A phenylalanine on one of the target's helices offered a broad, nonpolar ring in a site otherwise rich in charged and polar side chains. The target was an Apea-like HEPN domain-containing protein from Pseudomonadota, possibly a single domain of it, and the binder was a nanobody. No experiment stood behind the structures or binding outcomes described here; all were predictions.

Target sequence: MTINTQAFSASEWIARNTRGGVHITAETQTAVSNFTTMWNFFESALCENRASVAAFEKLMSRCQPDAFPKDIAHTLVECITFWRFRYRTPHGFGDRFSNLHFRKSDRRDLVESVLSSDTAPAADELLALMIIVYRIRNNLFHGLKSFEKLNEQTKNLDNASRCMAAILTVVPSAIVHPERQLQLANA

Starting nanobody: QVQLQESGGGLVQAGGSLRLSCAASGRISDRYLMGWFRQAPGKEREFVAAVGWSSGNTYNADSVKGRFTISRDNAKNTVSLQMNSLKPEDTAVYYCAAFRDPYSVRSKYNYWGQGTQVTVSS

Backbone model:
């Protein structure tokens, strides 16, 4: 028995059926799709399907951030650099940082310390990165009144996806193995 | 331990172009950005543009976005700033810098060049 169906296109549905969806760029659609895919992998593989700051702290015991391979460490530093430019101002932190809507348990103090420091420890940097990604995920569609507003998030989502990919590469899990990087690069 | 040397400044008419170059000597950690700050008389030193180590990521101040292009040649350990569509408001001393945080201009971990004057006449 053969079942023939047409493929569903989320991008097509959004363009036709939402406020501002016709104005969302192809680059933004790709960035959102990559981010949601990488987030689901990250949460499943590293957080036992339940992301939280506590899960991230537990994850820290499974790796040595100051001993990561140089290319991974450099990628994470560039992720921090991107978020410094996005969230810092000369006088503290801007509206984009406030829009992460940190809850009391989300360790905002740690994230601020890392984004304001030349010399934060690698472990603090890694924890702060995961918290930022988590806050982005929790807020991406929250209060969205027009879909083209996601065009303002394209580079933010790409940075978060690169961050998660780097962490998934160096933290052991059943799903991701270092040898699979070579297979994905060849595909 | 790190020395930065700028070149390429000068006088140009509004709408014109200049290319600044900065050669670095000594070891610069791969955690650093390299880029440019500028300071007009009576104003604070402000960020202009920077480029990261290996990713090719570039960062531009809003005031120069679309007009200035930064690039880095890792083999020559140089950073260049192509400045197009120059305006009188771009008149300043331009400093090459190696830094980690663009908002910590006074950090003791920053390295600075001597500065090169750019003057844009109307």

Residues were numbered sequentially along each chain, not by an antibody scheme. At the start, the phenylalanine, target Phe85, met Leu33, Phe47, Tyr59 and Pro102 of the nanobody. CDR1 and CDR2 lay along the helical stretch from target His74 to Phe85, while CDR3 reached the loops at target Arg88 to Pro90 and Asp118 to Thr119. Each step made one mutation in the parent, the best design up to that point.

Step 1, Tyr59Gln in CDR2, sharply reduced predicted binding and was discarded. The tyrosine had rested against target Thr81 and Phe85, whereas the glutamine variant could not be placed on the target with confidence. A flexible polar amide was probably a poor substitute for a flat ring on this patch.

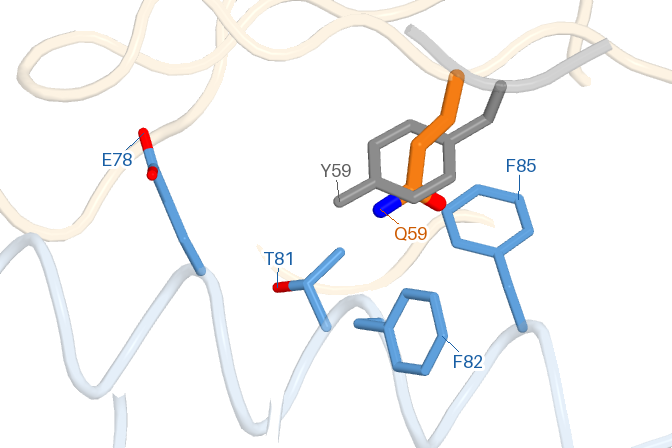
Tyr59Gln near target Thr81 and Phe85, with the old side chain in gray, the new one in orange and target residues in blue. Dashes in these pictures mark polar contacts in a single prediction; a bond that most other predictions lack is treated as absent in the text.

In step 2, Tyr103Phe in CDR3 raised predicted affinity, and the variant became the parent. Both rings lay against target Arg88, Thr89 and Pro90, and the only contact change was that binder Tyr109 no longer touched target Asp118. The hydroxyl had made no hydrogen bond to the target, so removing it may have spared the cost of partly burying a polar group.

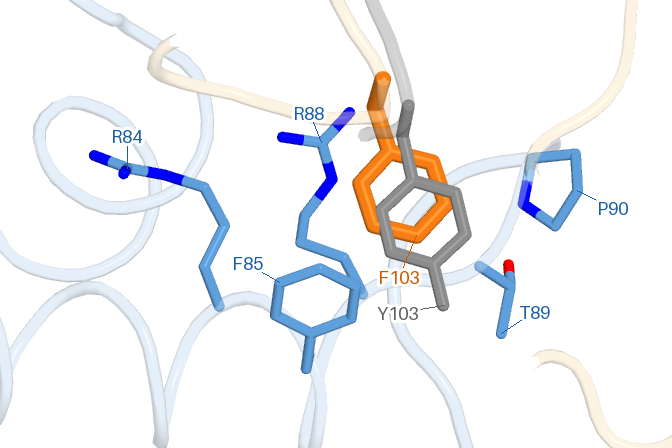
Tyr103Phe beside target Arg88, Thr89 and Pro90.

Phe103Ile, step 3, was strongly disfavored by the calculation, so phenylalanine stayed. Isoleucine reached the same target loop residues, and binder Tyr109 even regained target Asp118. The contacts did not explain the drop, though a branched side chain may have fitted the loop less closely than a flat ring.

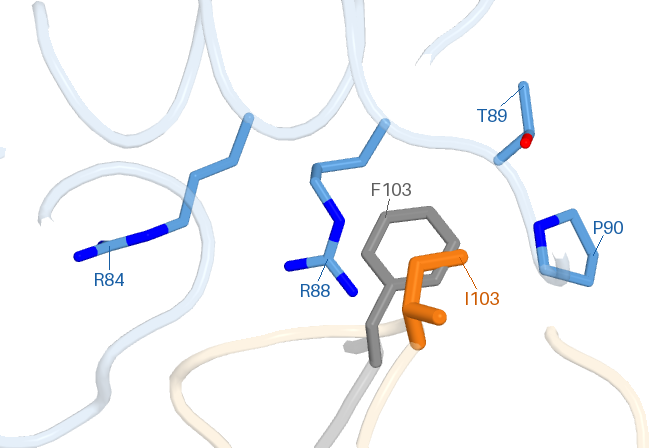
Phe103Ile with target Arg84, Arg88, Thr89 and Pro90.

Step 4 made Pro102Ile in CDR3, which was expected to be a much weaker binder and was set aside. Isoleucine still touched target Phe85, as proline had, and binder Ser54 gained contact with target His74. With no contact lost, one plausible cause was that proline's constrained backbone had held CDR3 in shape.

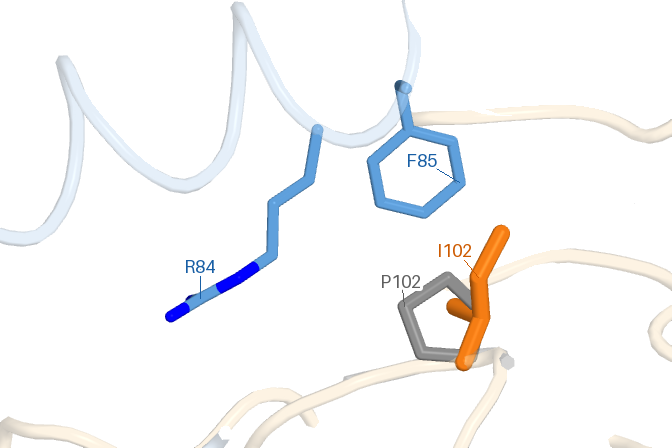
Pro102Ile next to target Arg84 and Phe85.

With Asp101Asn in step 5, predicted binding improved, and this CDR3 mutation was carried forward. Aspartate had leaned on target Arg84 and formed a salt bridge with target Arg88. Asparagine gave up the bridge, kept Arg84, touched target Asp118 and hydrogen-bonded to the backbone of target Leu115, Ser116 and Ser117. Binder Ser104 also bonded to the Ser116 backbone, and binder Ser54 met target His74. Unlike a carboxylate, an amide can donate hydrogen bonds, which probably suited the loop's backbone carbonyls, and it carried no charge to repel Asp118.

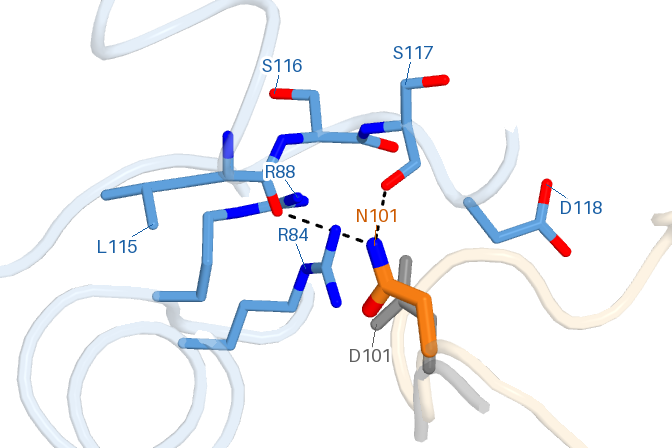
Asp101Asn among target Arg84, Arg88 and Leu115 to Asp118.

Asn57Lys in CDR2 left predicted binding about the same in step 6 and was not kept. Asparagine had only grazed target Glu78. Lysine brought its positive charge near target Arg162, while elsewhere binder Asp30 formed a salt bridge with target Lys70. The two effects may have offset each other, or both may have mattered little.

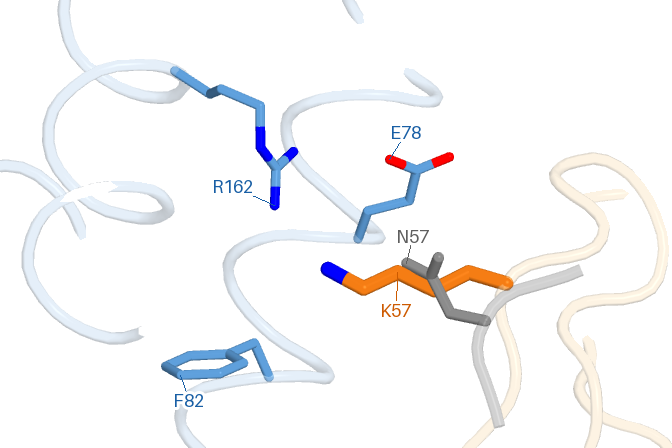
Asn57Lys with target Glu78, Phe82 and Arg162.

Step 7, Tyr109Leu in CDR3, also made little difference to predicted affinity, and the parent stood. Tyrosine had rested on target Thr119, whereas leucine just brushed that residue and Asp118. The ring's contact here apparently contributed little.

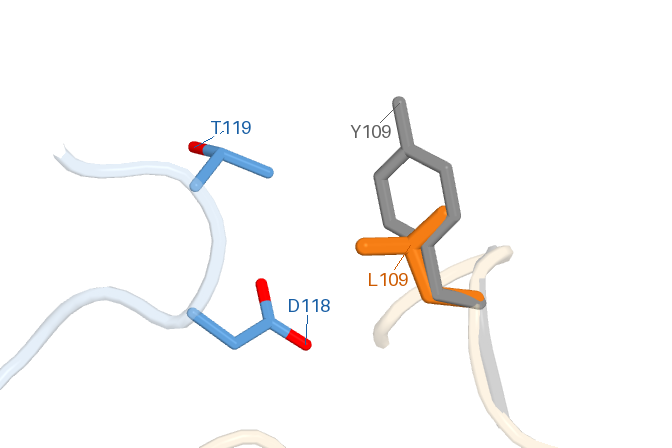
Tyr109Leu near target Asp118 and Thr119.

Predicted affinity fell with Phe103Asp in step 8, and the mutation was dropped. In this parent the ring covered target Arg84 as well as Arg88, Thr89 and Pro90, and aspartate traded all of that for a salt bridge to Arg88. Contacts shifted farther away too: binder Arg31 left target Val77 and paired with target Asp66, and binder Leu33 lost target Phe85. The ion pair seemed insufficient to replace the ring's packing.

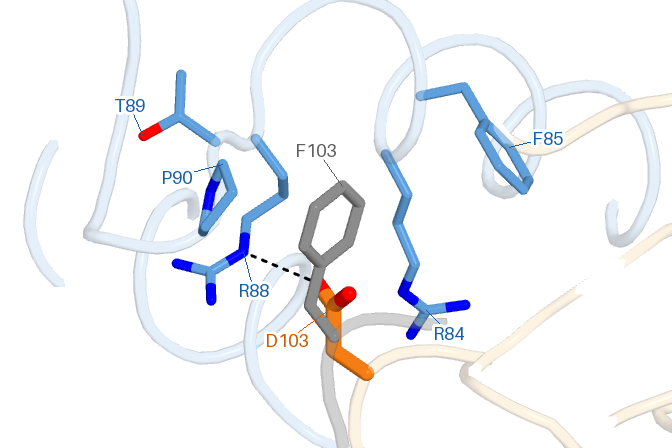
Phe103Asp beside target Arg84, Phe85 and Arg88 to Pro90.

Step 9 introduced Ser107Ile in CDR3, which the calculation disfavored, leaving the parent in place. Serine had hydrogen-bonded to target Asp118, but isoleucine, with no hydroxyl, found no lasting contact. Binder Leu33 also lost target Phe85 and binder Ser54 lost target His74, although CDR1 picked up contacts with target His74, Ala120 and Ala122. Either the missing bond or the added bulk could have been responsible.

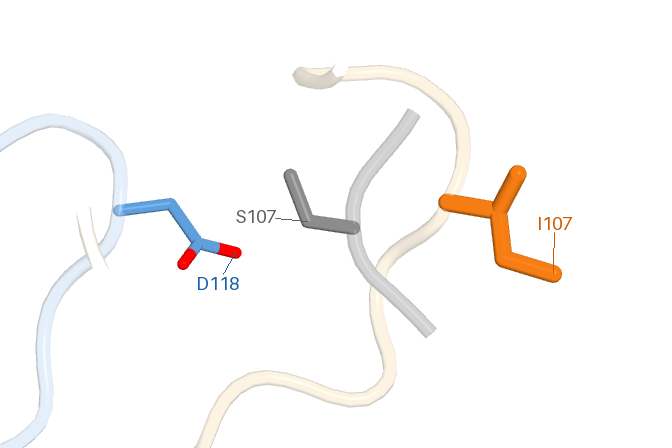
Ser107Ile near target Asp118.

Ser107Gly, in step 10, reduced predicted binding and was likewise rejected. The bond to target Asp118 disappeared again, along with the one from binder Ser104 to the target Ser116 backbone. Since a larger and a smaller replacement both fell behind, the serine hydroxyl seemed to be what mattered.

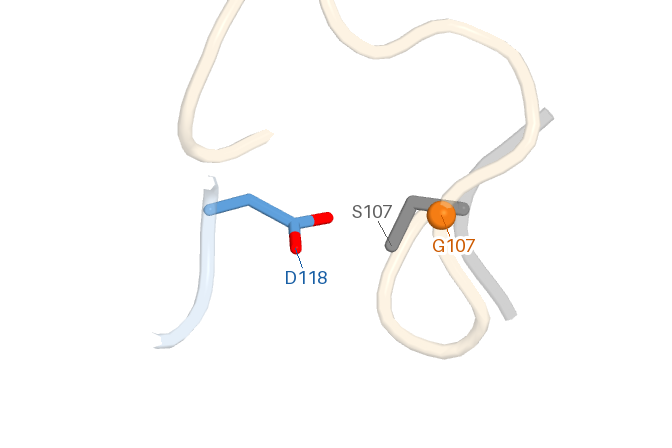
Ser107Gly near target Asp118.

In step 11, Asn110His in CDR3 gave what was expected to be a weaker binder, so asparagine remained. It had been only marginally in touch with target Asp118. Histidine made no stable target contact, and binder Ser54 slipped off target His74. These small changes left the decline largely unexplained.

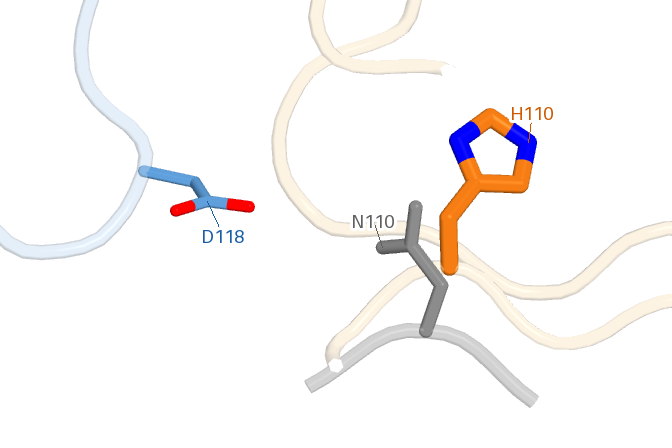
Asn110His with target Asp118.

Gly52Leu in CDR2 was favored by the calculation in step 12 and became the new parent. Glycine had made no persistent contact, whereas leucine settled against target Val77 and Glu78, and binder Asp30 gained a hydrogen bond to target His74. Hydrogen bonds were lost from binder Ser54 to target His74, from binder Ser55 to target Glu78 and from binder Asn101 to the target Ser116 backbone. Filling the space beside the valine and the glutamate's carbon chain probably outweighed those losses.

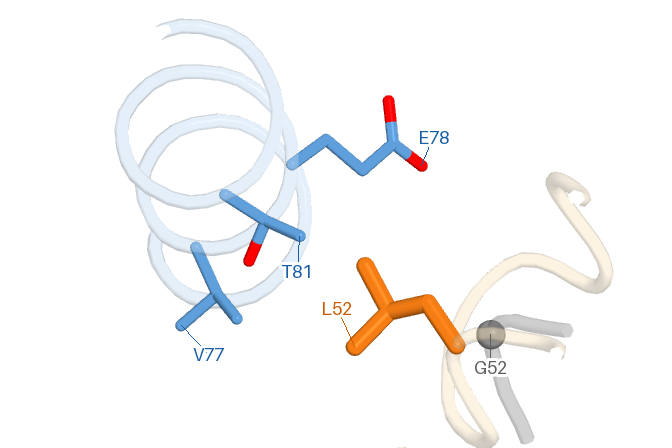
Gly52Leu against target Val77, Glu78 and Thr81.

Predicted binding was essentially unchanged by Tyr59Phe in step 13, and tyrosine was retained. Phenylalanine kept the packing on target Thr81 and Phe85, though binder Phe103 lost touch with target Arg84. The hydroxyl at position 59 thus appeared dispensable.

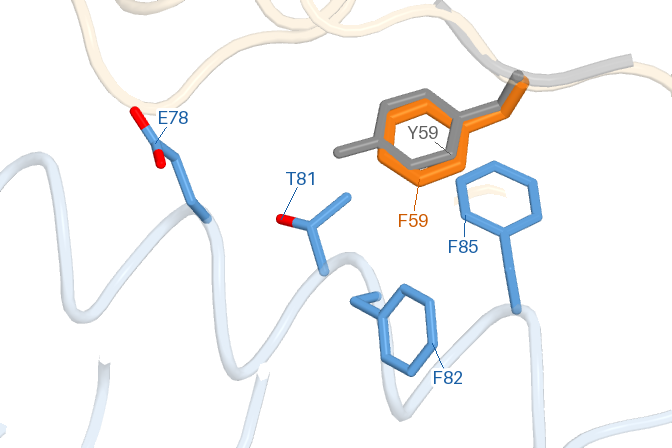
Tyr59Phe with target Glu78, Thr81, Phe82 and Phe85.

Step 14, Tyr59Val, caused a steep fall in predicted affinity and was not adopted. The ring's contacts with target Thr81 and Phe85 gave way to a complex that could not be modelled reliably. Taken with the glutamine and phenylalanine results, this suggested that the position needed an aromatic ring's size and shape, and that a small nonpolar group was not enough.

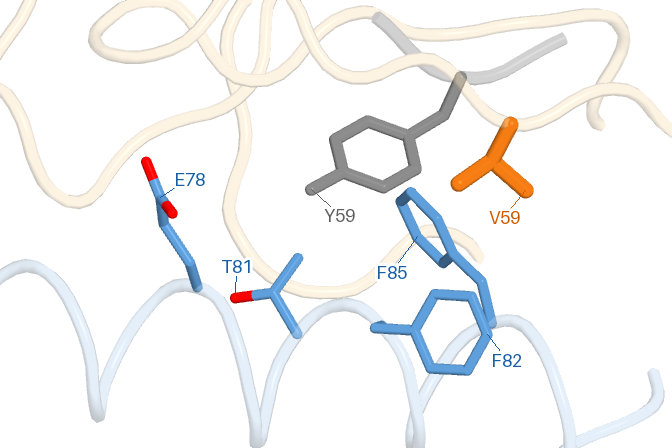
Tyr59Val near target Thr81 and Phe85.

The calculation showed no clear preference for Asp30Glu in CDR1 in step 15, so the parent was kept. Aspartate had both touched and hydrogen-bonded to target His74, while the longer glutamate only touched it. That bond was presumably worth little.

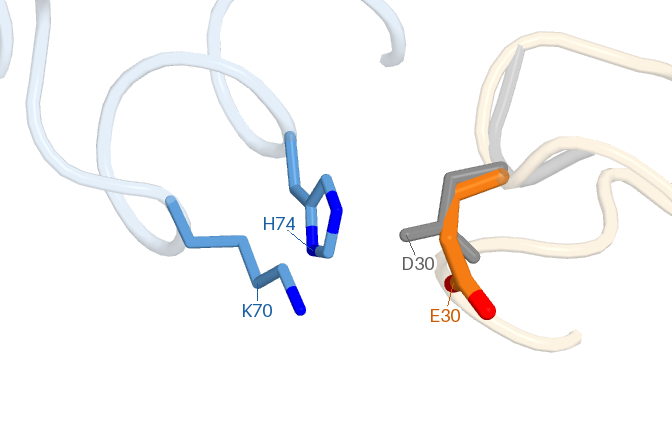
Asp30Glu beside target Lys70 and His74.

Phe103Gly, step 16, was expected to bind far more weakly and was discarded. The ring had by then spanned target Arg84, Phe85, Arg88, Thr89 and Pro90, and without a side chain there no dependable binding arrangement emerged. This fitted the idea that an aromatic residue at 103 anchored CDR3.

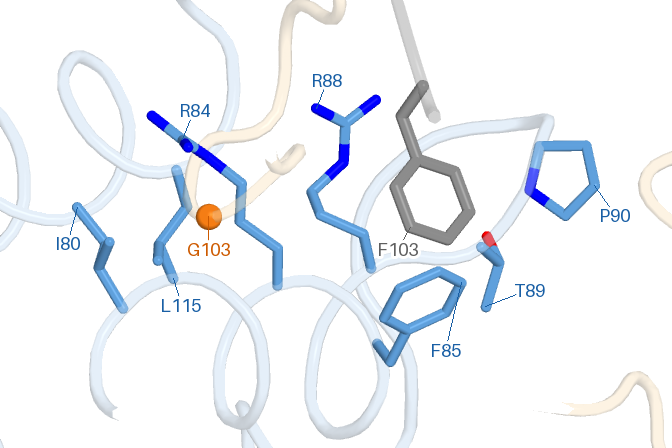
Phe103Gly laid onto the parent's pose, with target Arg84, Phe85 and Arg88 to Pro90.

The best design overall was the parent from step 12, carrying Gly52Leu/Asp101Asn/Tyr103Phe. Its predicted binding was far better than that of the starting nanobody, and its interface was modelled with confidence.

Final nanobody: QVQLQESGGGLVQAGGSLRLSCAASGRISDRYLMGWFRQAPGKEREFVAAVLWSSGNTYNADSVKGRFTISRDNAKNTVSLQMNSLKPEDTAVYYCAAFRNPFSVRSKYNYWGQGTQVTVSS

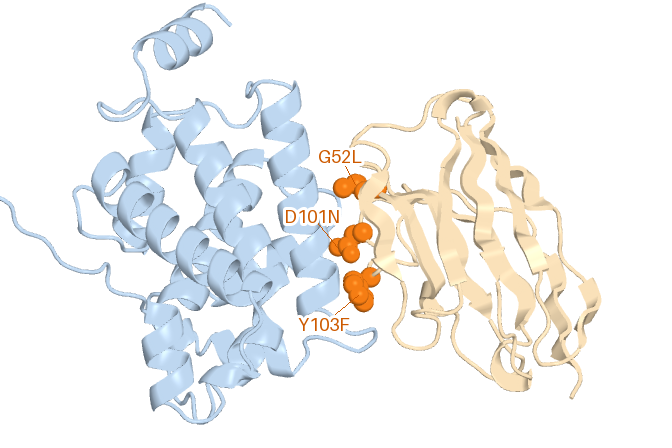
The final complex, with the target in pale blue, the binder in pale orange and the side chains changed from the start as orange spheres.

For this target, the predictions favored close packing around Phe85 and along its helix. On the binder, that meant an aromatic ring at 59, either tyrosine or phenylalanine, with proline at 102 and phenylalanine at 103 reaching the target's Arg88 to Pro90 loop. Leucine was preferred to glycine at 52, against target Val77 and Glu78. At the target's Leu115 to Asp118 stretch, the calculation favored neutral hydrogen-bond donors: asparagine at binder position 101 for the backbone and serine at 107 for Asp118. Binder Arg31, Leu33, Phe47 and Arg100 also made contacts but were never varied, while positions 30, 57 and 109 each tolerated the one substitution tried.

The changes to avoid, according to the predictions, were losing the ring at 59 or 103, exchanging the proline at 102 for isoleucine, removing the hydroxyl at 107 and placing histidine at 110. A salt bridge to target Arg88 was not worth its apparent cost from either 101 or 103, where backbone hydrogen bonds and aromatic packing, respectively, were favored instead.